Engineer: How can a nanobody grip a largely helical surface where leucines and tyrosines lie among charged and polar groups? It has to cover the greasy parts without stranding the polar ones. The target is a ParB/Sulfiredoxin domain-containing protein from Chryseobacterium.

Target sequence: MKKTSSIFKKNPEKHDYPAAKDYLELIYDEQKTAGIIKKLTEATTIYKKCKDVFRASELPLLPRENKYVQEDLQKIKKEIKISPILLVRGNNKLIIADGYHRMCASYHLNEDLELPCRLV

Starting nanobody: QVQLVESGGGLVQAGGSLRLSCAASGANSNLEIMTWFRQAPGKEREFVAAVGRNPSRKTYLPSVKGRFTISRDNAKNTVYLQMSSLKPEDTAVYYCGGALRLIGLHEDHFDYWGQGTQVTVSS

Backbone model:
């Protein structure tokens, strides 16, 4: 089984933060969203089991056949590293600000896989 | 169970304006999020804008920010896209979408889709 370090980049990519910002604007106002994004860029990378992140977020697992899950699975198969997950603490659940498809792909490989995350 | 019906598409000259509407009907049509996507010929469907149940919660594709305004009338279960300063690159079929849960902004995160309305911007 592939290990976390062979699957994931250590740090998020530049374009991951604008994507997270767009999503978070549907939850929080612009000022709070900007603060959250700043904290995510400054946070250290931590590790969480894939199944624990899914349980905390209460999001469904997309099937392996999903187009975007397949794209991430193909990257992993080709040894093209994928970005860490961006997480935000919500009032009563974990918010996945970026990386939902990458989480689904990782789960299909191994539900106990340690995901690199930034959590604020 | 939820049906989305778009209207308001058409032919418009560059620099012009157009207003799209999307009416939601059916049981549980109080969607957590409503969105507009567009698809130009030969291209993938592209996110344009989204608005939450709170109408002040909005986000936009960067290239349309400042030119397009999404709005939502919860009493009418209708979402609008006011398009201004239209460019030929805005030419596409525009699709209204909706979801019961806010998962994300990729097309597979939305549960319901309209049939689309054509917008053509002539130069």

Analyst: All structures and binding effects here are computed, not measured. Numbering runs sequentially along each chain, with no antibody scheme. Each mutant is compared with the reference, meaning the best design so far.

Engineer: What does V51I/D108N do to the nanobody?

Analyst: V51 in CDR2 only grazes target L26, while D108 in CDR3 hydrogen-bonds to target N66 and H101 and rests against Y68. The pair is predicted to destabilize the complex greatly, leaving no reliable binding pose. Losing the aspartate's charge may matter, though neither mutation is tested alone.

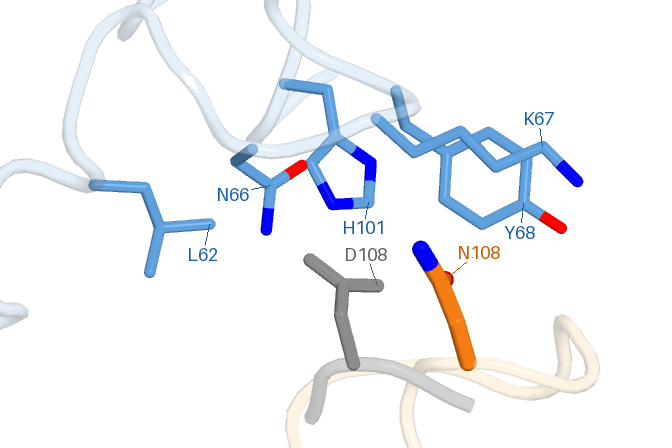
D108N near target L62, N66, K67, Y68 and H101, with the old side chain gray, the new one orange and target residues blue. Dashes in these pictures mark polar contacts in a single prediction; the description keeps to bonds found in a majority of the models.

Engineer: And H106R/H109D, both in CDR3?

Analyst: Both histidines touch target H101; H109 also hydrogen-bonds to it and contacts target Y100. Predicted stability is essentially unchanged, so the reference stays. R106 reaches target Y68, while D109 keeps the hydrogen bond but loses the packing. Gain and loss may cancel.

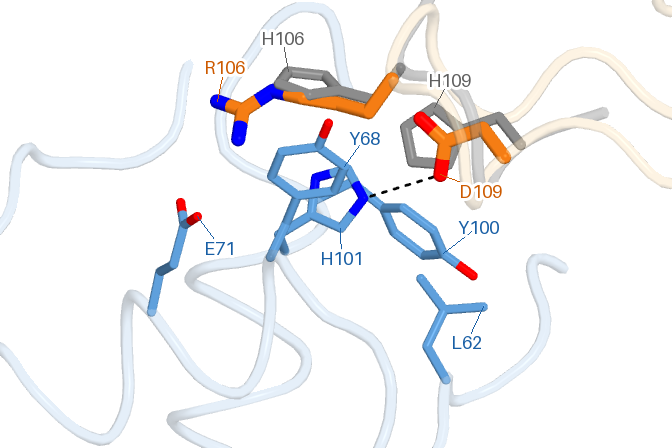
H106R/H109D beside target L62, Y68, E71, Y100 and H101.

Engineer: What about I33S/L102W?

Analyst: I33 in CDR1 brushes target L26. L102 in CDR3 lies against target Y23, L26 and I27, its backbone hydrogen-bonding to Y23. Strong destabilization is predicted, with no dependable pose. Tryptophan may be too bulky here, although the serine could contribute.

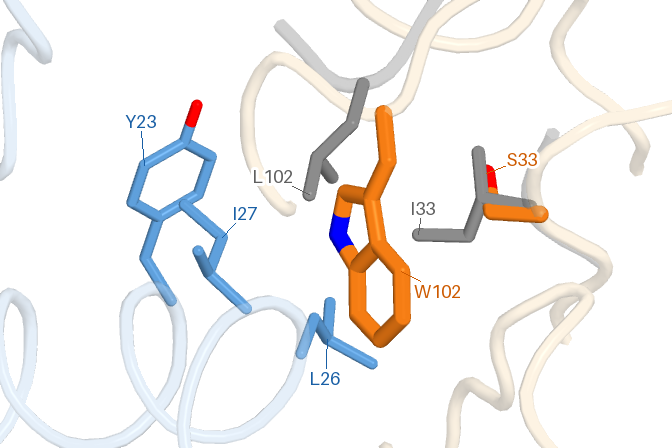
I33S/L102W overlaid on the reference pose, with target Y23, L26 and I27.

Engineer: How does T59H/D108I fare?

Analyst: T59 in CDR2 hydrogen-bonds to target E25 and the D22 backbone, and touches D22 and L26. D108 bonds to target N66 and H101. This mutant is predicted to destabilize the complex severely and cannot be placed reliably. Isoleucine's side chain cannot hydrogen-bond, and histidine may crowd the threonine's space.

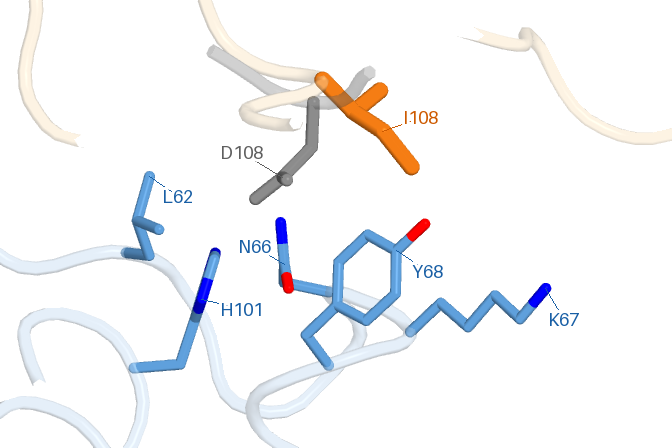
D108I among target L62, N66, K67, Y68 and H101.

Engineer: And I33D/D108R?

Analyst: I33 skims target L26, and D108 links target N66 and H101. The prediction is a large loss of stability, without a trustworthy pose. Either a charge beside leucine or the charge reversal at 108 could be responsible.

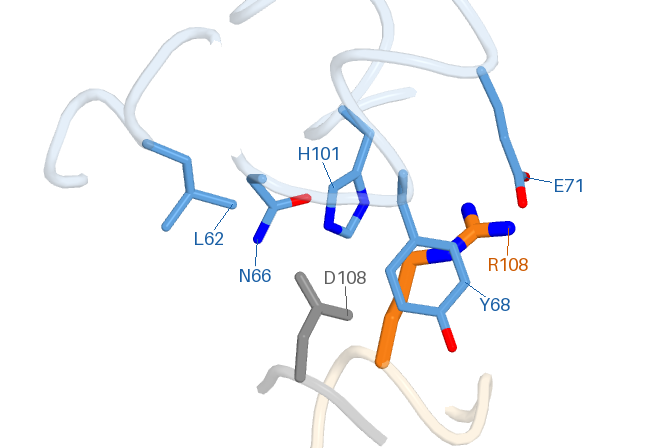
D108R with target L62, N66, Y68, E71 and H101.

Engineer: What happens with R57K/L105N?

Analyst: R57 in CDR2 lies along target L26, I27, Y28 and D29; L105 in CDR3 touches target D22 and L26. Together the mutations are predicted to destabilize the complex sharply, and no clear pose emerges. Lysine lacks arginine's flat end group and asparagine is polar, so both might cover this patch poorly.

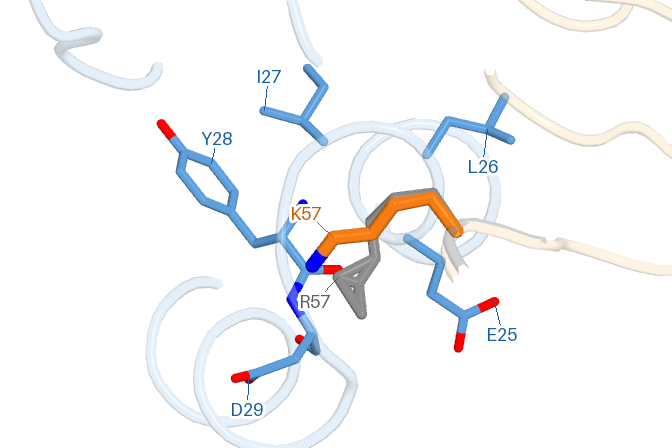
R57K overlaid on the reference pose, along target E25 through D29.

Engineer: What about T59P/E107P?

Analyst: T59 bonds to target D22 and E25, while E107 in CDR3 leans on target Y68. The modelled complex is far less stable, its geometry uncertain. Proline removes the threonine's hydroxyl and constrains the backbone at both sites, which may explain this.

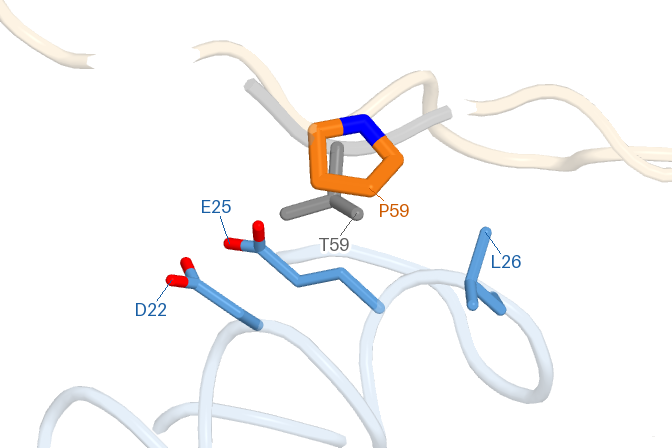
T59P beside target D22, E25 and L26.

Engineer: And G52A/I103P?

Analyst: G52 in CDR2 scarcely meets target L26; I103 in CDR3 contacts target L59, P60 and Y100. The predicted effect is neutral, and neither mutation is kept. A52 remains marginal, and P103 still touches L59 and Y100, perhaps enough to offset reduced packing by binder L102 and L105.

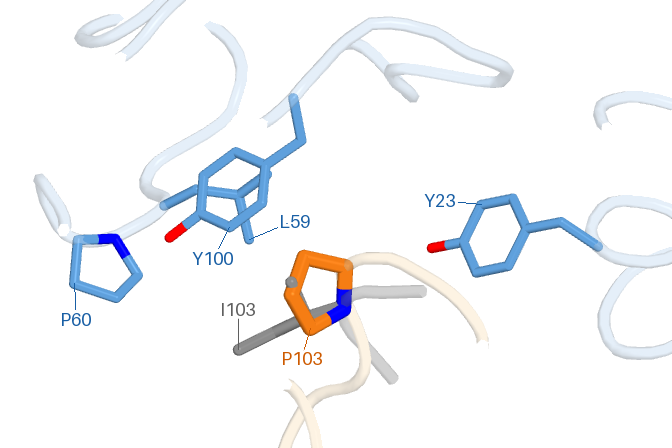
I103P with target Y23, L59, P60 and Y100.

Engineer: What does I103Y/D108Y give?

Analyst: I103 sits against target L59, P60 and Y100, and D108 bonds to target N66 and H101. These mutations are predicted to destabilize the complex heavily. No credible pose remains, possibly because the rings need more room than these sites offer.

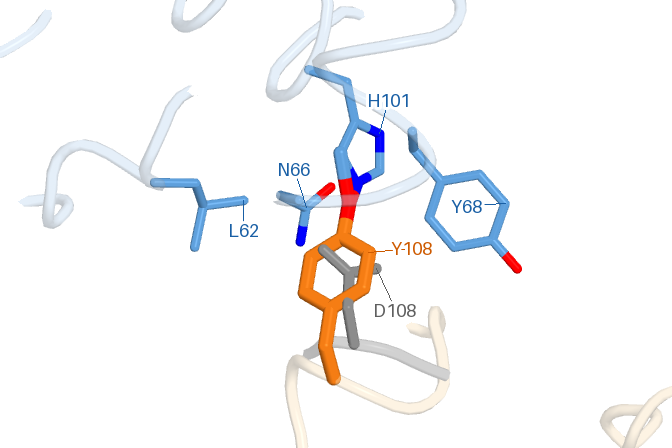
D108Y near target L62, N66, Y68 and H101.

Engineer: How about H106Y/E107D?

Analyst: H106 touches target H101, and E107 touches target Y68. The pair is predicted to stabilize the complex and becomes the reference. Y106 contacts both Y68 and H101, while D107 adds a hydrogen bond to Y68. A larger ring and a shorter acid plausibly fit that tyrosine better, though their contributions cannot be separated.

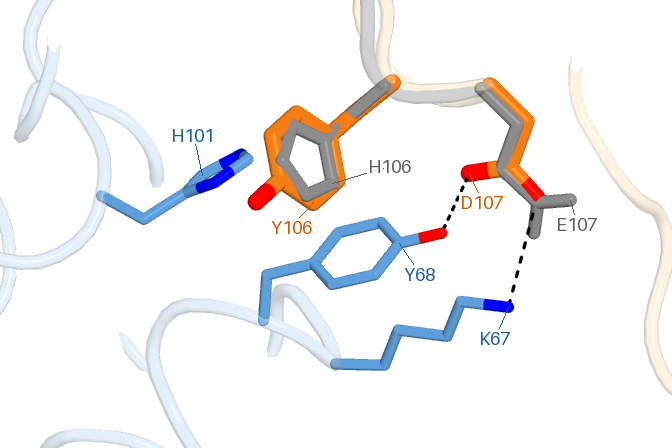
H106Y/E107D beside target K67, Y68 and H101.

Engineer: From there, what does L105P/D107N do?

Analyst: L105 contacts target D22 and L26, and D107 hydrogen-bonds to target Y68. Major destabilization is predicted, with no settled pose. Proline might distort CDR3, and a neutral amide might accept the tyrosine's hydrogen bond less well.

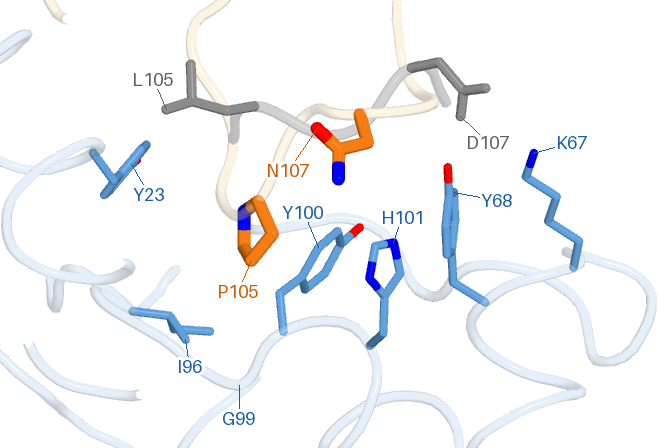
L105P/D107N overlaid on the reference pose, with target residues including Y23, Y68, Y100 and H101.

Engineer: And G104F/D108R?

Analyst: G104 in CDR3 lightly touches target Y23; D108 engages target N66, Y68 and H101. This mutant is expected to destabilize the complex greatly, and its placement is unresolved. The loop may need glycine's flexibility, and arginine again reverses the charge at 108.

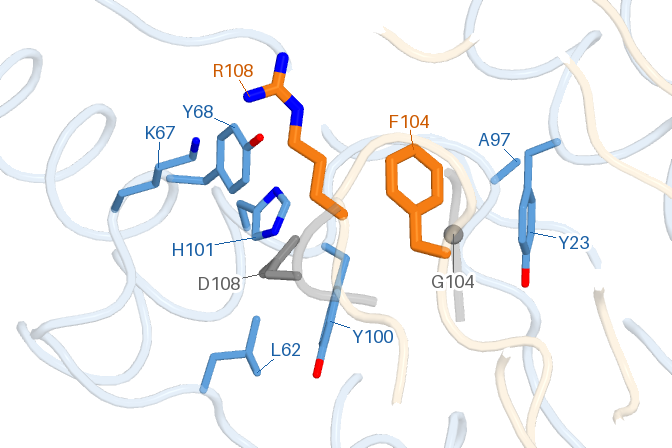
G104F/D108R overlaid on the reference pose, with target residues including Y23, Y68, Y100 and H101.

Engineer: What about R57M/L105M?

Analyst: R57 spans target L26 through D29, and L105 meets target D22 and L26. The mutations are predicted to destabilize the complex. M57 loses target I27 and D29, although M105 adds target Y23 and the binder's I103 backbone gains a bond to it. Reduced coverage at 57 may outweigh those gains.

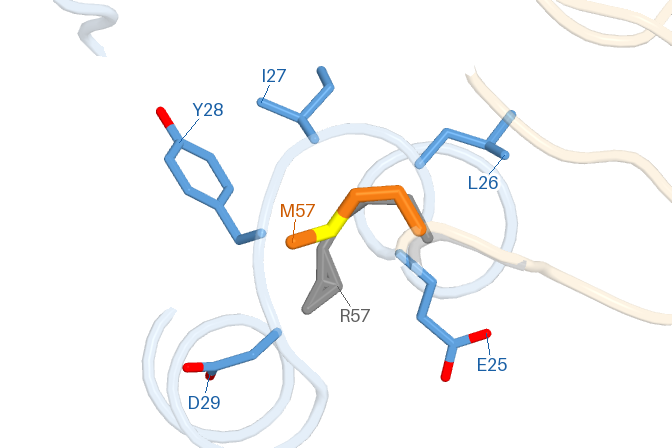
R57M along target E25, L26, I27, Y28 and D29.

Engineer: How does Y106H/D108E compare?

Analyst: Y106 rests on target Y68 and H101; D108 bonds to target N66 and H101. A large destabilization is predicted. Both new residues keep those partners, but binder H109 loses its hold on target Y100 and its bond to H101, and binder D107 stops packing against Y68. The longer acid may displace the loop, though removing the tyrosine could also cost something.

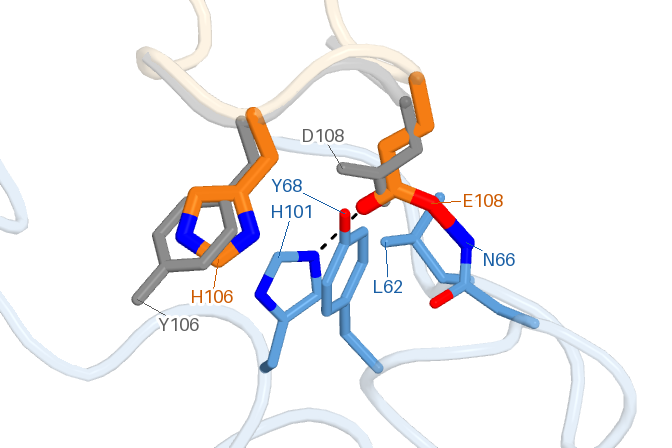
Y106H/D108E with target L62, N66, Y68 and H101.

Engineer: And G52A/D111E?

Analyst: G52 grazes target L26, while D111 in CDR3 has no persistent target contact. This pair is predicted to stabilize the complex and is carried forward. Neither new residue gains contacts, though binder R57 now hydrogen-bonds to the target's Y28 backbone. Direct contacts do not explain the result.

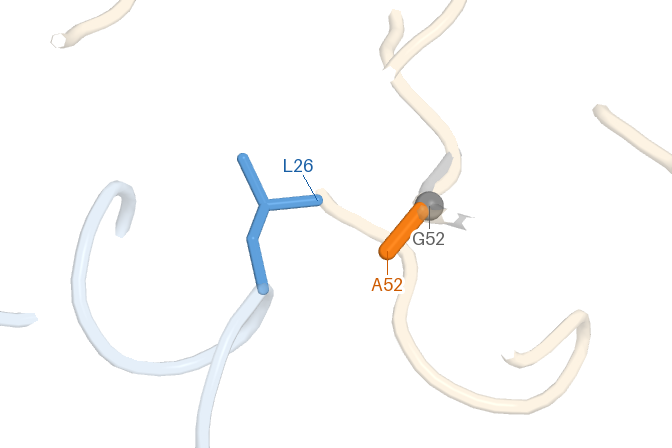
G52A beside target L26.

Engineer: What does A50G/L102A do?

Analyst: A50 in CDR2 touches target L26, and L102 contacts target Y23, L26 and I27. The mutant is predicted to stabilize the complex, making it the reference. G50 hardly reaches L26, while A102 retains only its packing and backbone bond with Y23. Binder L105 shifts from L26 to Y23, and R57 loses its new bond. Smaller side chains may let the loops settle differently, but the contacts offer no clear explanation.

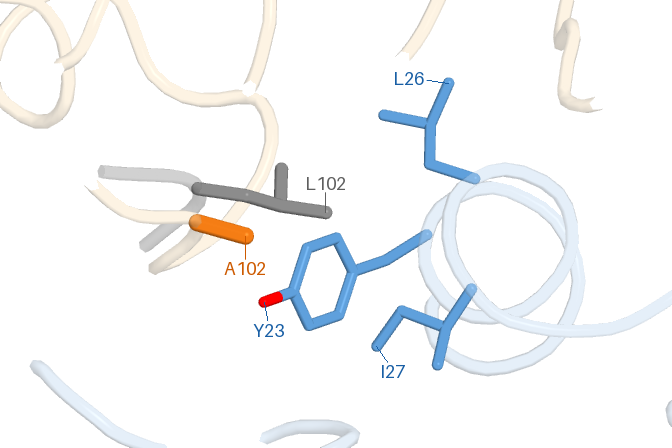
L102A near target Y23, L26 and I27.

Engineer: Which design comes out best overall?

Analyst: The one carrying A50G/G52A/L102A/H106Y/E107D/D111E, whose complex is predicted to be far more stable than the starting one, with a confidently modelled interface.

Final sequence: QVQLVESGGGLVQAGGSLRLSCAASGANSNLEIMTWFRQAPGKEREFVAGVARNPSRKTYLPSVKGRFTISRDNAKNTVYLQMSSLKPEDTAVYYCGGALRAIGLYDDHFEYWGQGTQVTVSS

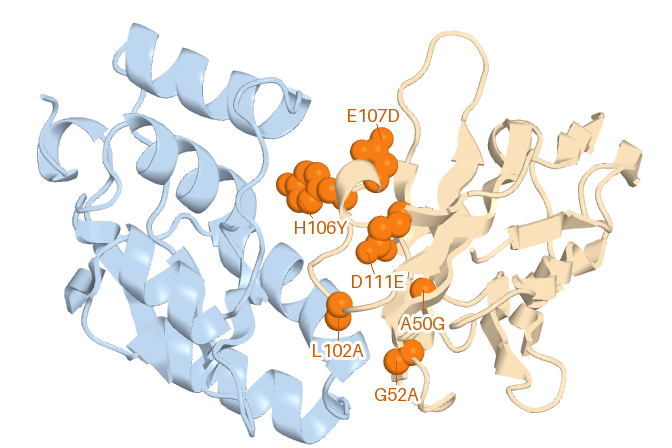
The whole final complex, target pale blue and binder pale orange, with side chains that differ from the start as orange spheres.

Engineer: So what does this target want from a binder?

Analyst: The predictions favor short acids and aromatic rings in CDR3. Binder D108 bonds to target N66 and H101, and D107 to target Y68, while binder Y106 and H109 together cover target Y68, Y100 and H101. Around target Y23, they favor backbone hydrogen bonds from binder positions 102 and 103, with a small side chain at 102 and nonpolar ones at 103 and 105. In CDR2, they favor the long R57 across target L26, Y28 and D29, and the compact, polar T59 beside target D22 and E25.

They argue against replacing binder D108, since every mutant that does so, even with glutamate, is predicted to be much less stable. Bulky rings at 102 or 104, replacements for R57, and prolines at 59, 105 or 107 also look risky. Because all mutations come in pairs, each of these preferences remains an inference.